# Side-chain changes in a minibinder against a hemerythrin-like protein

The target is a hemerythrin-like domain-containing protein from Rhodospirillales.

Target sequence: MPNWDFEDCEPAIEAEHTRLYRMMNRLEPVITDSHSETTVARAIHVLQVRMADHFHVEEELFVTADWTSRQVMIRDHHELLGMLAALAAIPAEDGTARRTLFTAFLQALARHDNDVDAPLFSRKH

Starting binder sequence: SIKKQKEEFKKLVKKAKTLEEKIKLAKEILEFLGSIDDWDIAHKIASSLSAEADEEHKKILKLASMILLDIMAEKMFKKVNN

Co-folded model of the target and the binder:
Amino acid sequence: MPNWDFEDCEPAIEAEHTRLYRMMNRLEPVITDSHSETTVARAIHVLQVRMADHFHVEEELFVTADWTSRQVMIRDHHELLGMLAALAAIPAEDGTARRTLFTAFLQALARHDNDVDAPLFSRKH
Amino acid sequence: SIKKQKEEFKKLVKKAKTLEEKIKLAKEILEFLGSIDDWDIAHKIASSLSAEADEEHKKILKLASMILLDIMAEKMFKKVNN
């Protein structure tokens, strides 16, 4: 059964990132190695919803951050979700394009986490 | 049945008052939704229940939904690698 790890209904952001990257590691072979259009489409949809929820949690956690830093975060989140929309639009038979874009998405997310989220999280100490 | 259980949870979501009640109910809803094999059905039920919840309960249900999505990702991984 699912394990409820949240304290006081607020996620610890480091634990949330760990869960998010674990979930993406599970979805990677489903998205990039599967030959089923239905399976791939469902996996991308799950990723889209999960990522949007993750970004919403971050945006709420930093509602009191300085305006400029918060606007950078929100802009990056929109761009990352746009990459997932583009991933969903890749024809089912084009597995090479799907793998390439998924890899680019993971790299973009990692840069965002390091350059934008981590500095903001550190200041919230 | 799934439909009967959904309607029972709708009533409970409307009645929950304390934070403790809302967390307990969210865990029960997560267990119920996690037992549903069809993601499209589970996702639609989750959305319907969240719509009935007050803002505090919606936040708790969003955390439960994130756990559900992680479970679904694990199920999809296992199915492809069976």

All structures and binding changes here are computed predictions, and none is measured.

## 1. p.Ala73Leu + p.Met76Tyr

Predicted affinity decreases sharply with p.Ala73Leu + p.Met76Tyr, compared with the starting design, which is the parent. Both positions lie on binder helix 4, where Ala73 sits against target Met23 and Leu27, and Met76 nestles among target Val30, Arg42, Ala43 and Val46. The variant cannot be placed reliably on the target. Two larger side chains may overfill this patch, but their effects are not separated.

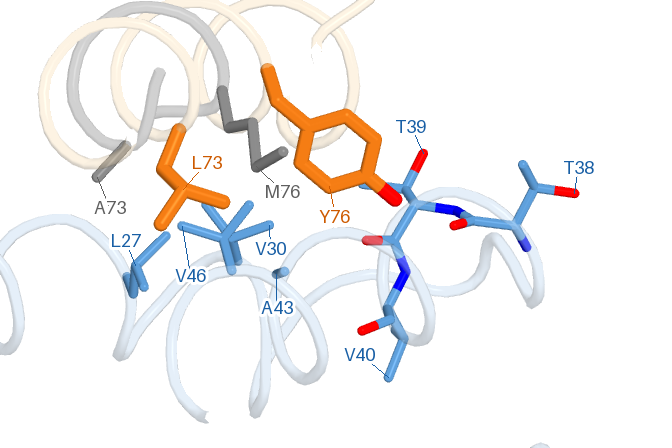
Changes p.Ala73Leu + p.Met76Tyr, overlaid on the parent's pose near target Leu27, Val30, Ala43 and Val46, with old side chains gray, new ones orange and target residues blue. Each close-up shows one of several predicted models, with close polar atoms joined by dashes; a bond that most other predictions lack is treated as absent in the text.

## 2. p.Met66Glu

The calculation strongly disfavors p.Met66Glu. In the parent, Met66 on helix 4 lies against target Arg50, Asp53 and Val57, while with glutamate no dependable binding mode emerges. A carboxylate could in principle pair with the arginine, but it would also approach the aspartate's negative charge and replace a nonpolar contact with the valine. Those costs probably dominate.

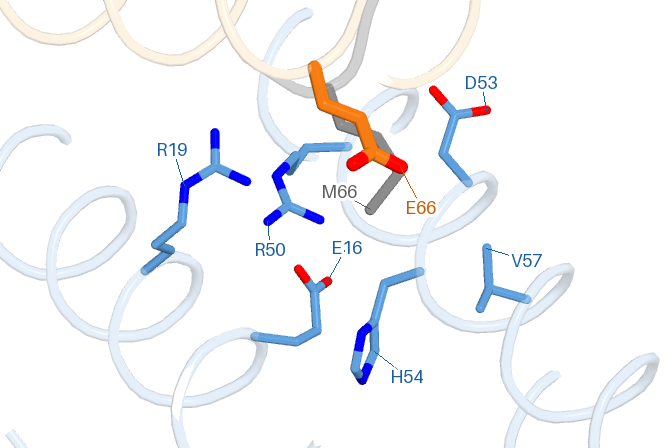
Binder p.Met66Glu with target Arg50, Asp53, His54 and Val57.

## 3. p.Ser65Thr + p.Ala73Val

Together, p.Ser65Thr + p.Ala73Val bring a large decrease in predicted affinity. The parent's Ser65 only grazes target Asp53, whereas its Ala73 rests on target Met23 and Leu27. The variant's position on the target is uncertain. Both new residues are beta-branched, which tends to suit helices poorly, and valine may crowd a spot that fits alanine. Either change could be responsible.

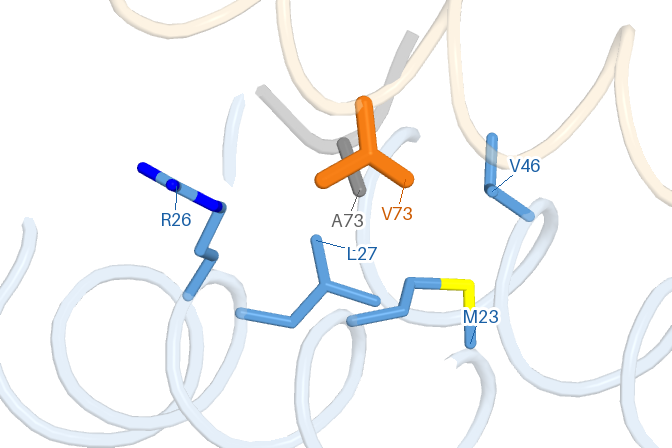
Binder p.Ala73Val among target Met23, Arg26, Leu27 and Val46.

## 4. p.Met76Phe

With p.Met76Phe, predicted affinity decreases steeply. Binder Met76 fits between target Val30, Arg42, Ala43 and Val46, but phenylalanine gives no trustworthy complex. Being hydrophobic is apparently not enough here: methionine can bend to follow an irregular hollow that may not accept a rigid ring.

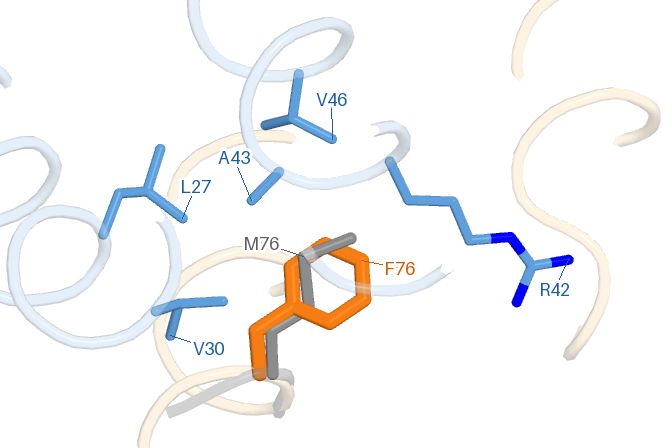
Target Leu27, Val30, Arg42, Ala43 and Val46 around binder p.Met76Phe.

## 5. p.Phe77Tyr

Predicted affinity is essentially unchanged by p.Phe77Tyr, and the parent is retained. Near the end of binder helix 4, either ring leans on target Arg26 and Pro29. The added hydroxyl finds no new partner, suggesting that the shared aromatic face supplies the useful contact.

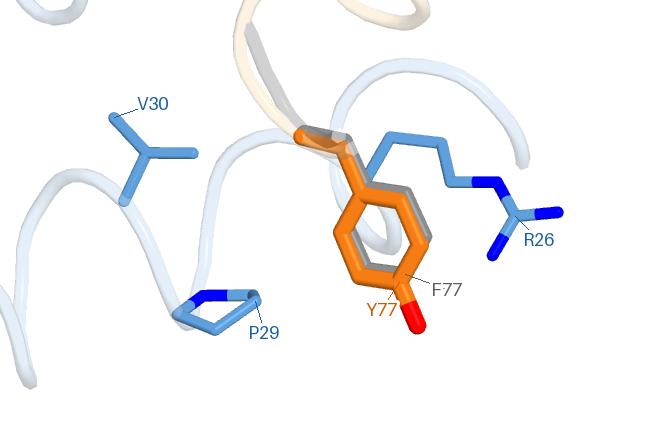
Binder p.Phe77Tyr beside target Arg26, Pro29 and Val30.

## 6. p.Leu69Tyr

The change p.Leu69Tyr is disfavored by the calculation. Leu69, midway along binder helix 4, touches target Val46, Val49 and Arg50. Tyrosine gives up Val46 and forms a hydrogen bond to target Asp53, while the backbone of binder Met66 gains one to target Arg50. Elsewhere, binder Ile60 and Ile67 lose target Cys9 and Phe6, respectively. The bulky ring may alter how the helix sits, at a cost the new bonds do not repay.

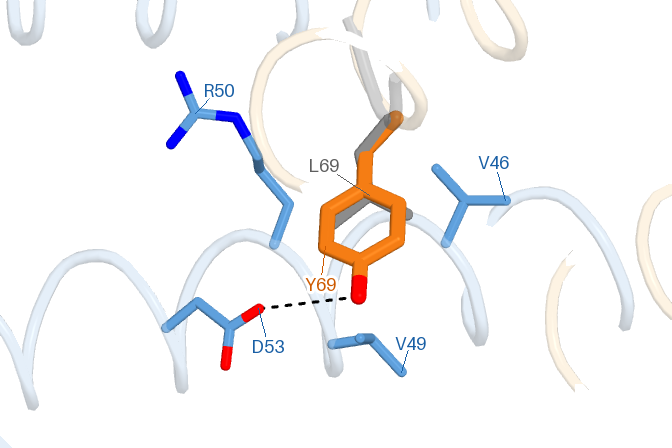
Binder p.Leu69Tyr with target Val46, Val49, Arg50 and Asp53.

## 7. p.Glu74Tyr

A large decrease in predicted affinity follows p.Glu74Tyr. Glu74 on binder helix 4 lies along target Arg26 and forms a salt bridge with it. Tyrosine keeps the contact but cannot pair charges. Binder Lys27, Leu30 and Ile60 also lose their respective contacts with target Trp4, Pro2 and Cys9. The missing salt bridge is the most direct explanation, although the effects reach well beyond it.

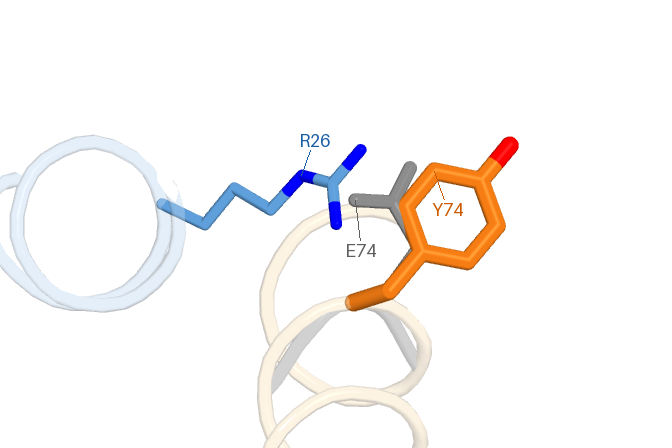
Binder p.Glu74Tyr next to target Arg26.

## 8. p.Ile67Val + p.Glu74Tyr

The pair p.Ile67Val + p.Glu74Tyr is heavily disfavored by the calculation. Ile67 on binder helix 4 reaches target Trp4 and Phe6, whereas the shorter valine makes no lasting contact. Binder Tyr74 again touches target Arg26 without a salt bridge. Since that tyrosine is very costly alone, this variant says little about the cost of valine.

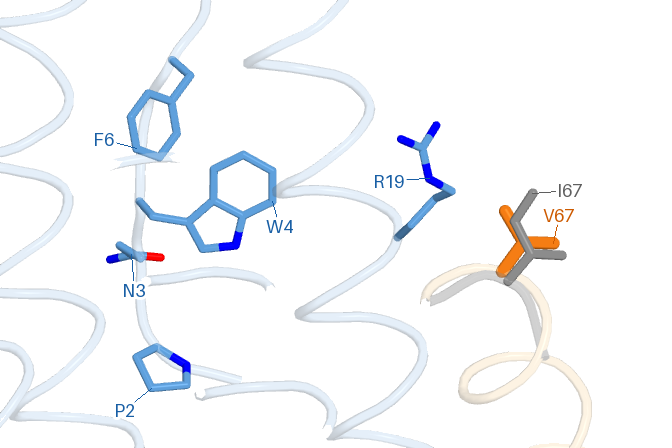
Binder p.Ile67Val near target Pro2, Asn3, Trp4 and Phe6.

## 9. p.Met66Ile + p.Glu74Asp

Predicted affinity decreases greatly for p.Met66Ile + p.Glu74Asp. Binder Ile66 retains target Arg50 but misses Asp53 and Val57, which methionine reaches. Binder Asp74 preserves the salt bridge to target Arg26 and adds one to Arg22. With charge pairing intact, suspicion falls on the shorter, branched isoleucine, though neither change is isolated.

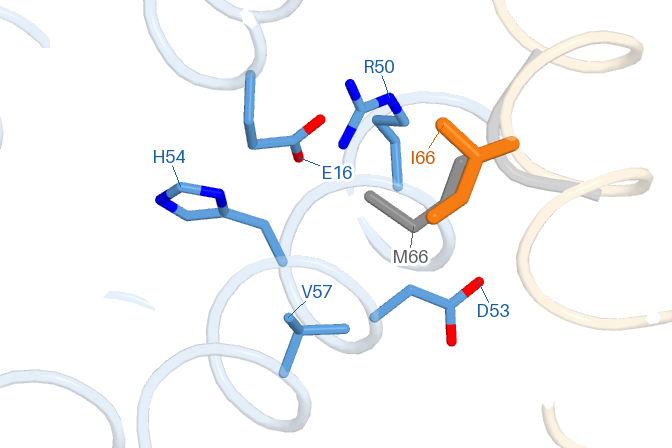
Target Arg50, Asp53, His54 and Val57 around binder p.Met66Ile.

## 10. p.Asp70Glu

With p.Asp70Glu, predicted affinity decreases. Asp70 on binder helix 4 touches target Met23 and pairs with Arg50. Glutamate keeps that salt bridge and adds another to target Arg19, but leaves Met23. Binder Lys62 and Met66 also lose target His56 and Val57, respectively. The extra methylene seems to disturb the fit, so an additional salt bridge need not be a net gain.

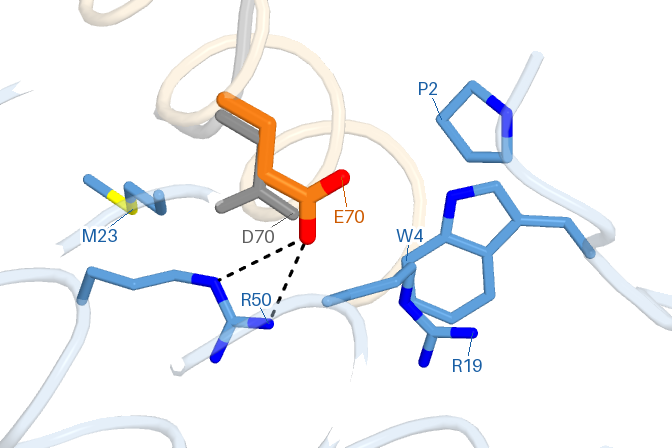
Binder p.Asp70Glu with target Arg19, Met23 and Arg50.

## 11. p.Leu19Ile + p.Met76Phe

The calculation strongly disfavors p.Leu19Ile + p.Met76Phe. Leu19 on binder helix 2 has no consistent target partner, while Met76 occupies the hollow lined by target Val30, Arg42, Ala43 and Val46. No reliable arrangement of the two proteins is found. Phenylalanine alone does the same in variant 4, so the effect of binder Ile19 remains unknown.

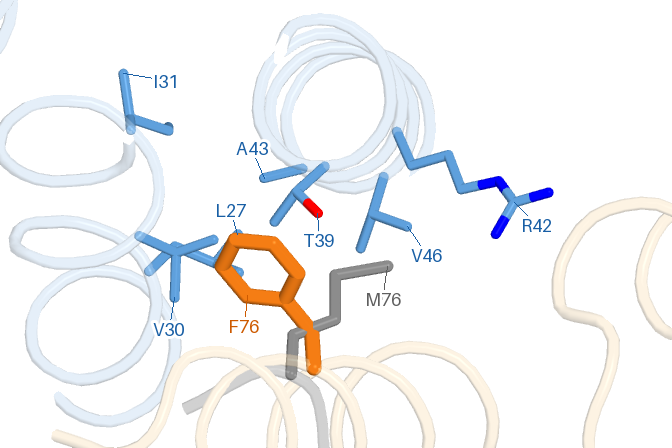
Binder p.Met76Phe, overlaid on the parent's pose, with target Val30, Arg42, Ala43 and Val46.

## 12. p.Met66Ile + p.Ile67Lys

For p.Met66Ile + p.Ile67Lys, the decrease in predicted affinity is large. Binder Ile66 again holds only target Arg50, and Lys67 fails to maintain isoleucine's contacts with target Trp4 and Phe6. The binder shifts, and its Lys27, Leu30 and Ile60 lose contacts with the target's N-terminal segment. Reduced packing at adjacent positions may unseat the helix, but this pair alone cannot apportion the blame.

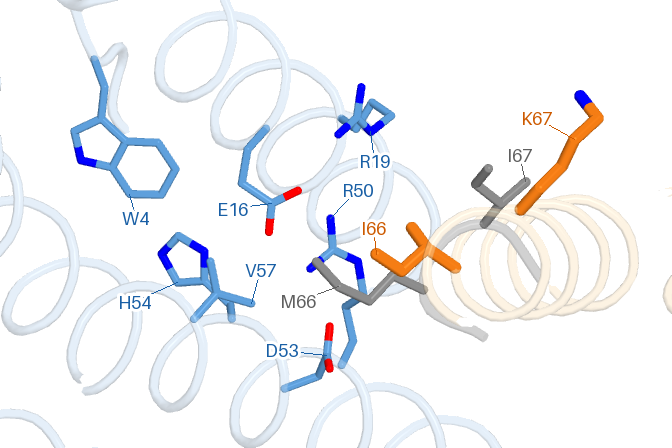
Binder p.Met66Ile + p.Ile67Lys with target Trp4, Arg50, Asp53 and Val57.

## 13. p.Ala26Leu + p.Met66Gln

Combining p.Ala26Leu + p.Met66Gln sharply decreases predicted affinity. In the parent, Ala26 on helix 2 touches target Trp4, and Met66 spans target Arg50, Asp53 and Val57. The variant has no well-defined placement. Leucine could crowd the tryptophan, and glutamine offers roughly methionine's length without its nonpolar tip, so either could contribute.

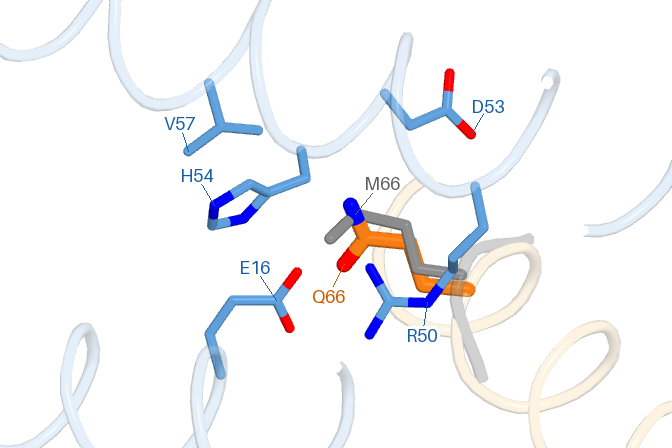
Binder p.Met66Gln near target Glu16, Arg50, Asp53 and Val57.

## 14. p.Ile67Lys

On its own, p.Ile67Lys leaves predicted affinity about level, and the parent stays. Isoleucine's packing against target Trp4 and Phe6 gives way to glancing contacts from Asn3 through Phe6. Binder Ile23 picks up target Phe6, perhaps compensating. This tolerance suggests that the loss in variant 12 comes from p.Met66Ile, alone or in combination with the lysine.

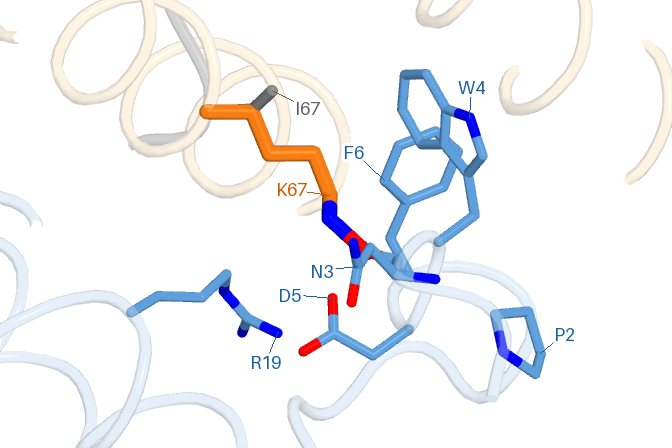
Binder p.Ile67Lys beside target Asn3, Trp4, Asp5 and Phe6.

## 15. p.Ala64Pro + p.Val80Ile

The variant p.Ala64Pro + p.Val80Ile is strongly disfavored by the calculation. Binder Ala64 touches target Trp4, a contact proline does not keep. At the end of the same helix, Ile80 retains valine's contact with target Val30 and adds Pro29. The binder as a whole moves on the target. Proline lacks the backbone NH needed for helical hydrogen bonding, making it the likelier cause, though it is not tested alone.

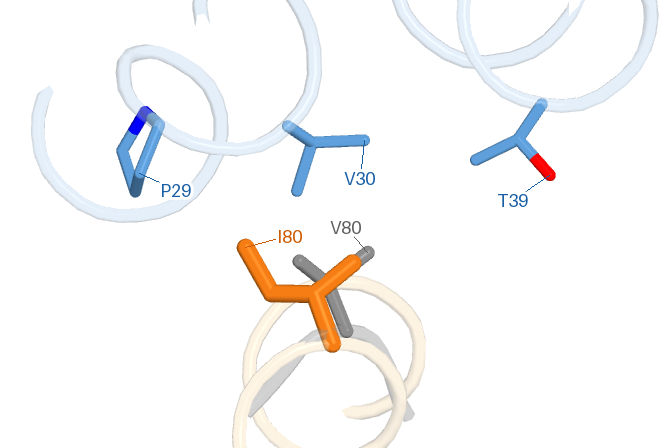
Binder p.Val80Ile with target Pro29, Val30 and Thr39.

## 16. p.Asp70Gln

Predicted affinity decreases steeply with p.Asp70Gln. Binder Asp70 contacts target Met23 and forms a salt bridge to Arg50, whereas glutamine yields no credible bound structure. Glutamate, similar in length but charged, does less harm in variant 10. The comparison suggests that both negative charge and short reach matter here.

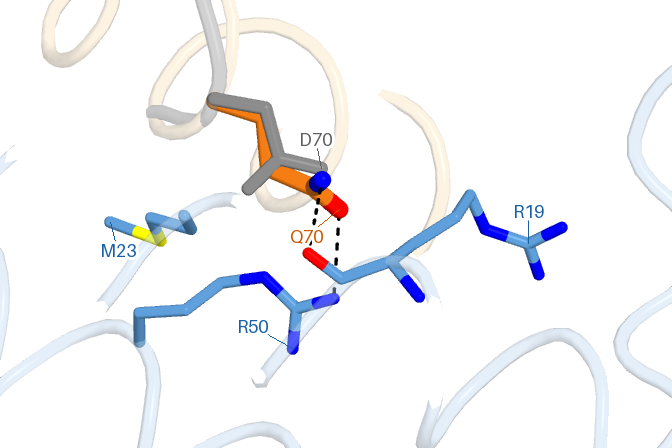
Target Arg19, Met23 and Arg50 around binder p.Asp70Gln.

## 17. p.Lys62Arg + p.Phe77Tyr

Predicted affinity increases with p.Lys62Arg + p.Phe77Tyr, and both changes pass into the new parent. On binder helix 4, Arg62 keeps lysine's packing against target Asp53 and His56, but trades the Asp53 salt bridge for a hydrogen bond to His56. Binder Ser65 now hydrogen-bonds to that aspartate, and binder His43 and Leu63 gain target His45 and Trp4, respectively.

Binder Tyr77 still rests on target Arg26 and Pro29. Because it is neutral alone in variant 5, arginine probably drives the gain, perhaps through the longer reach and extra donors of its guanidinium group.

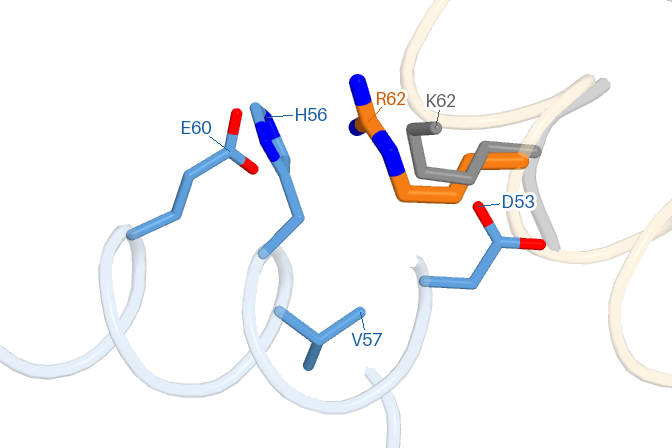
Binder p.Lys62Arg with target Asp53, His56, Val57 and Glu60.

## 18. p.Leu69Ala

The calculation favors p.Leu69Ala over the new parent, and this change is carried forward too. Binder Ala69 keeps target Arg50 while giving up leucine's contacts with Val46 and Val49. Contacts from binder helix 2 reorganize: Ile23 gains target Phe6 and Glu7, Lys27 moves from target Trp4 to Phe6, and Ala26 and Leu30 lose target Trp4 and Pro2, respectively.

A small, helix-friendly residue may let the surrounding surfaces settle together more comfortably, which would also fit the loss with tyrosine in variant 6.

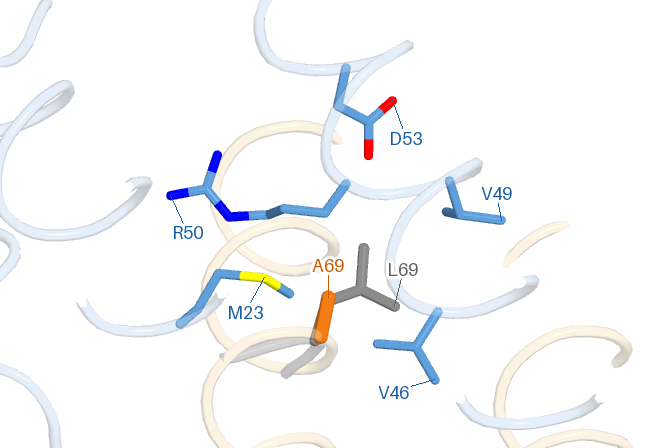
Binder p.Leu69Ala among target Val46, Val49, Arg50 and Asp53.

## 19. p.Lys59Asp + p.Met66Phe

Adding p.Lys59Asp + p.Met66Phe greatly decreases predicted affinity. Binder Lys59 only brushes target Glu60, and aspartate has no stable partner. Binder Phe66 retains target Arg50 and Asp53 and gains Glu16, but loses this parent's contacts with target Trp4 and Val57 and its backbone hydrogen bond to Arg50. The ring may fit poorly, although repulsion between binder Asp59 and target Glu60 could contribute.

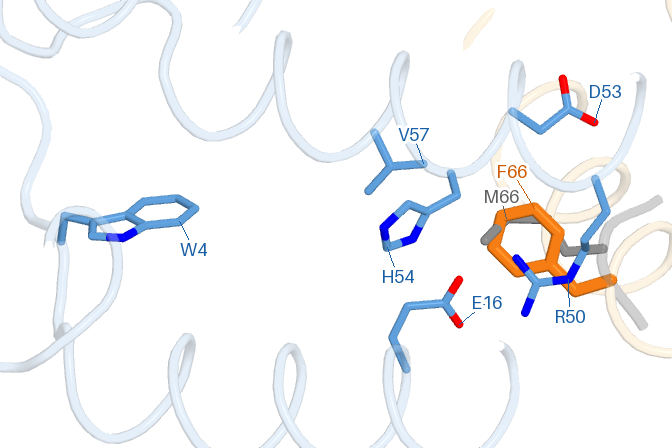
Binder p.Met66Phe with target Trp4, Glu16, Arg50, Asp53 and Val57.

## The resulting design and what the predictions favor

The best design is variant 18, carrying p.Lys62Arg + p.Leu69Ala + p.Phe77Tyr. Its predicted affinity is far above that of the start, and its interface is modelled with confidence.

Final binder sequence: SIKKQKEEFKKLVKKAKTLEEKIKLAKEILEFLGSIDDWDIAHKIASSLSAEADEEHKKILRLASMILADIMAEKMYKKVNN

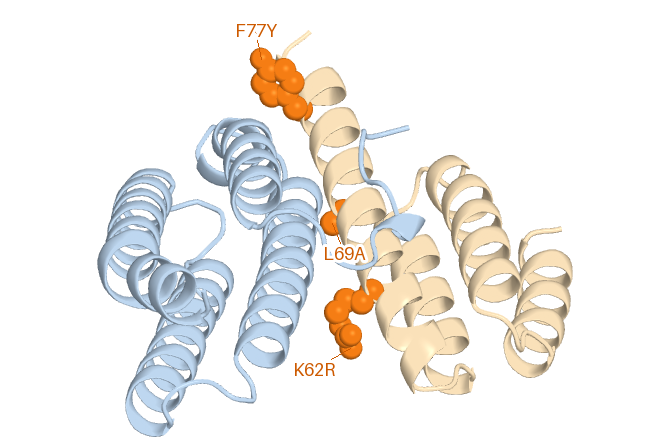
The whole final complex, with the target pale blue, the binder pale orange and side chains that differ from the start as orange spheres.

The predictions favor an interface carried by binder helix 4, with flexible, nonpolar methionines at 66 and 76. Met66 spans target Trp4, Arg50, Asp53 and Val57, while Met76 fits among target Val30, Arg42, Ala43 and Val46. Between them, acidic binder residues are preferred: a short Asp70 for target Arg50, and Glu74 for target Arg26.

Small side chains suit binder position 69 and probably 73, although larger residues at 73 appear only in paired changes. Arginine appears favored at binder position 62, opposite target His56. Position 77 accepts phenylalanine or tyrosine, and 67 tolerates lysine in the starting design. Further contacts, not probed by changes, come from binder Ile23 and Lys27 on target Phe6, binder Trp39 and His43 on target His45 and Val49, and binder Asp38 and Asp40 paired with target Arg42.

The calculations argue against aromatic bulk at binder positions 69 and 76, removing the charge at 70 or 74, lengthening Asp70, replacing Met66 and, probably, putting proline inside helix 4. Overall, they seem to favor side chains that let the whole helix sit well over those that simply add a local contact.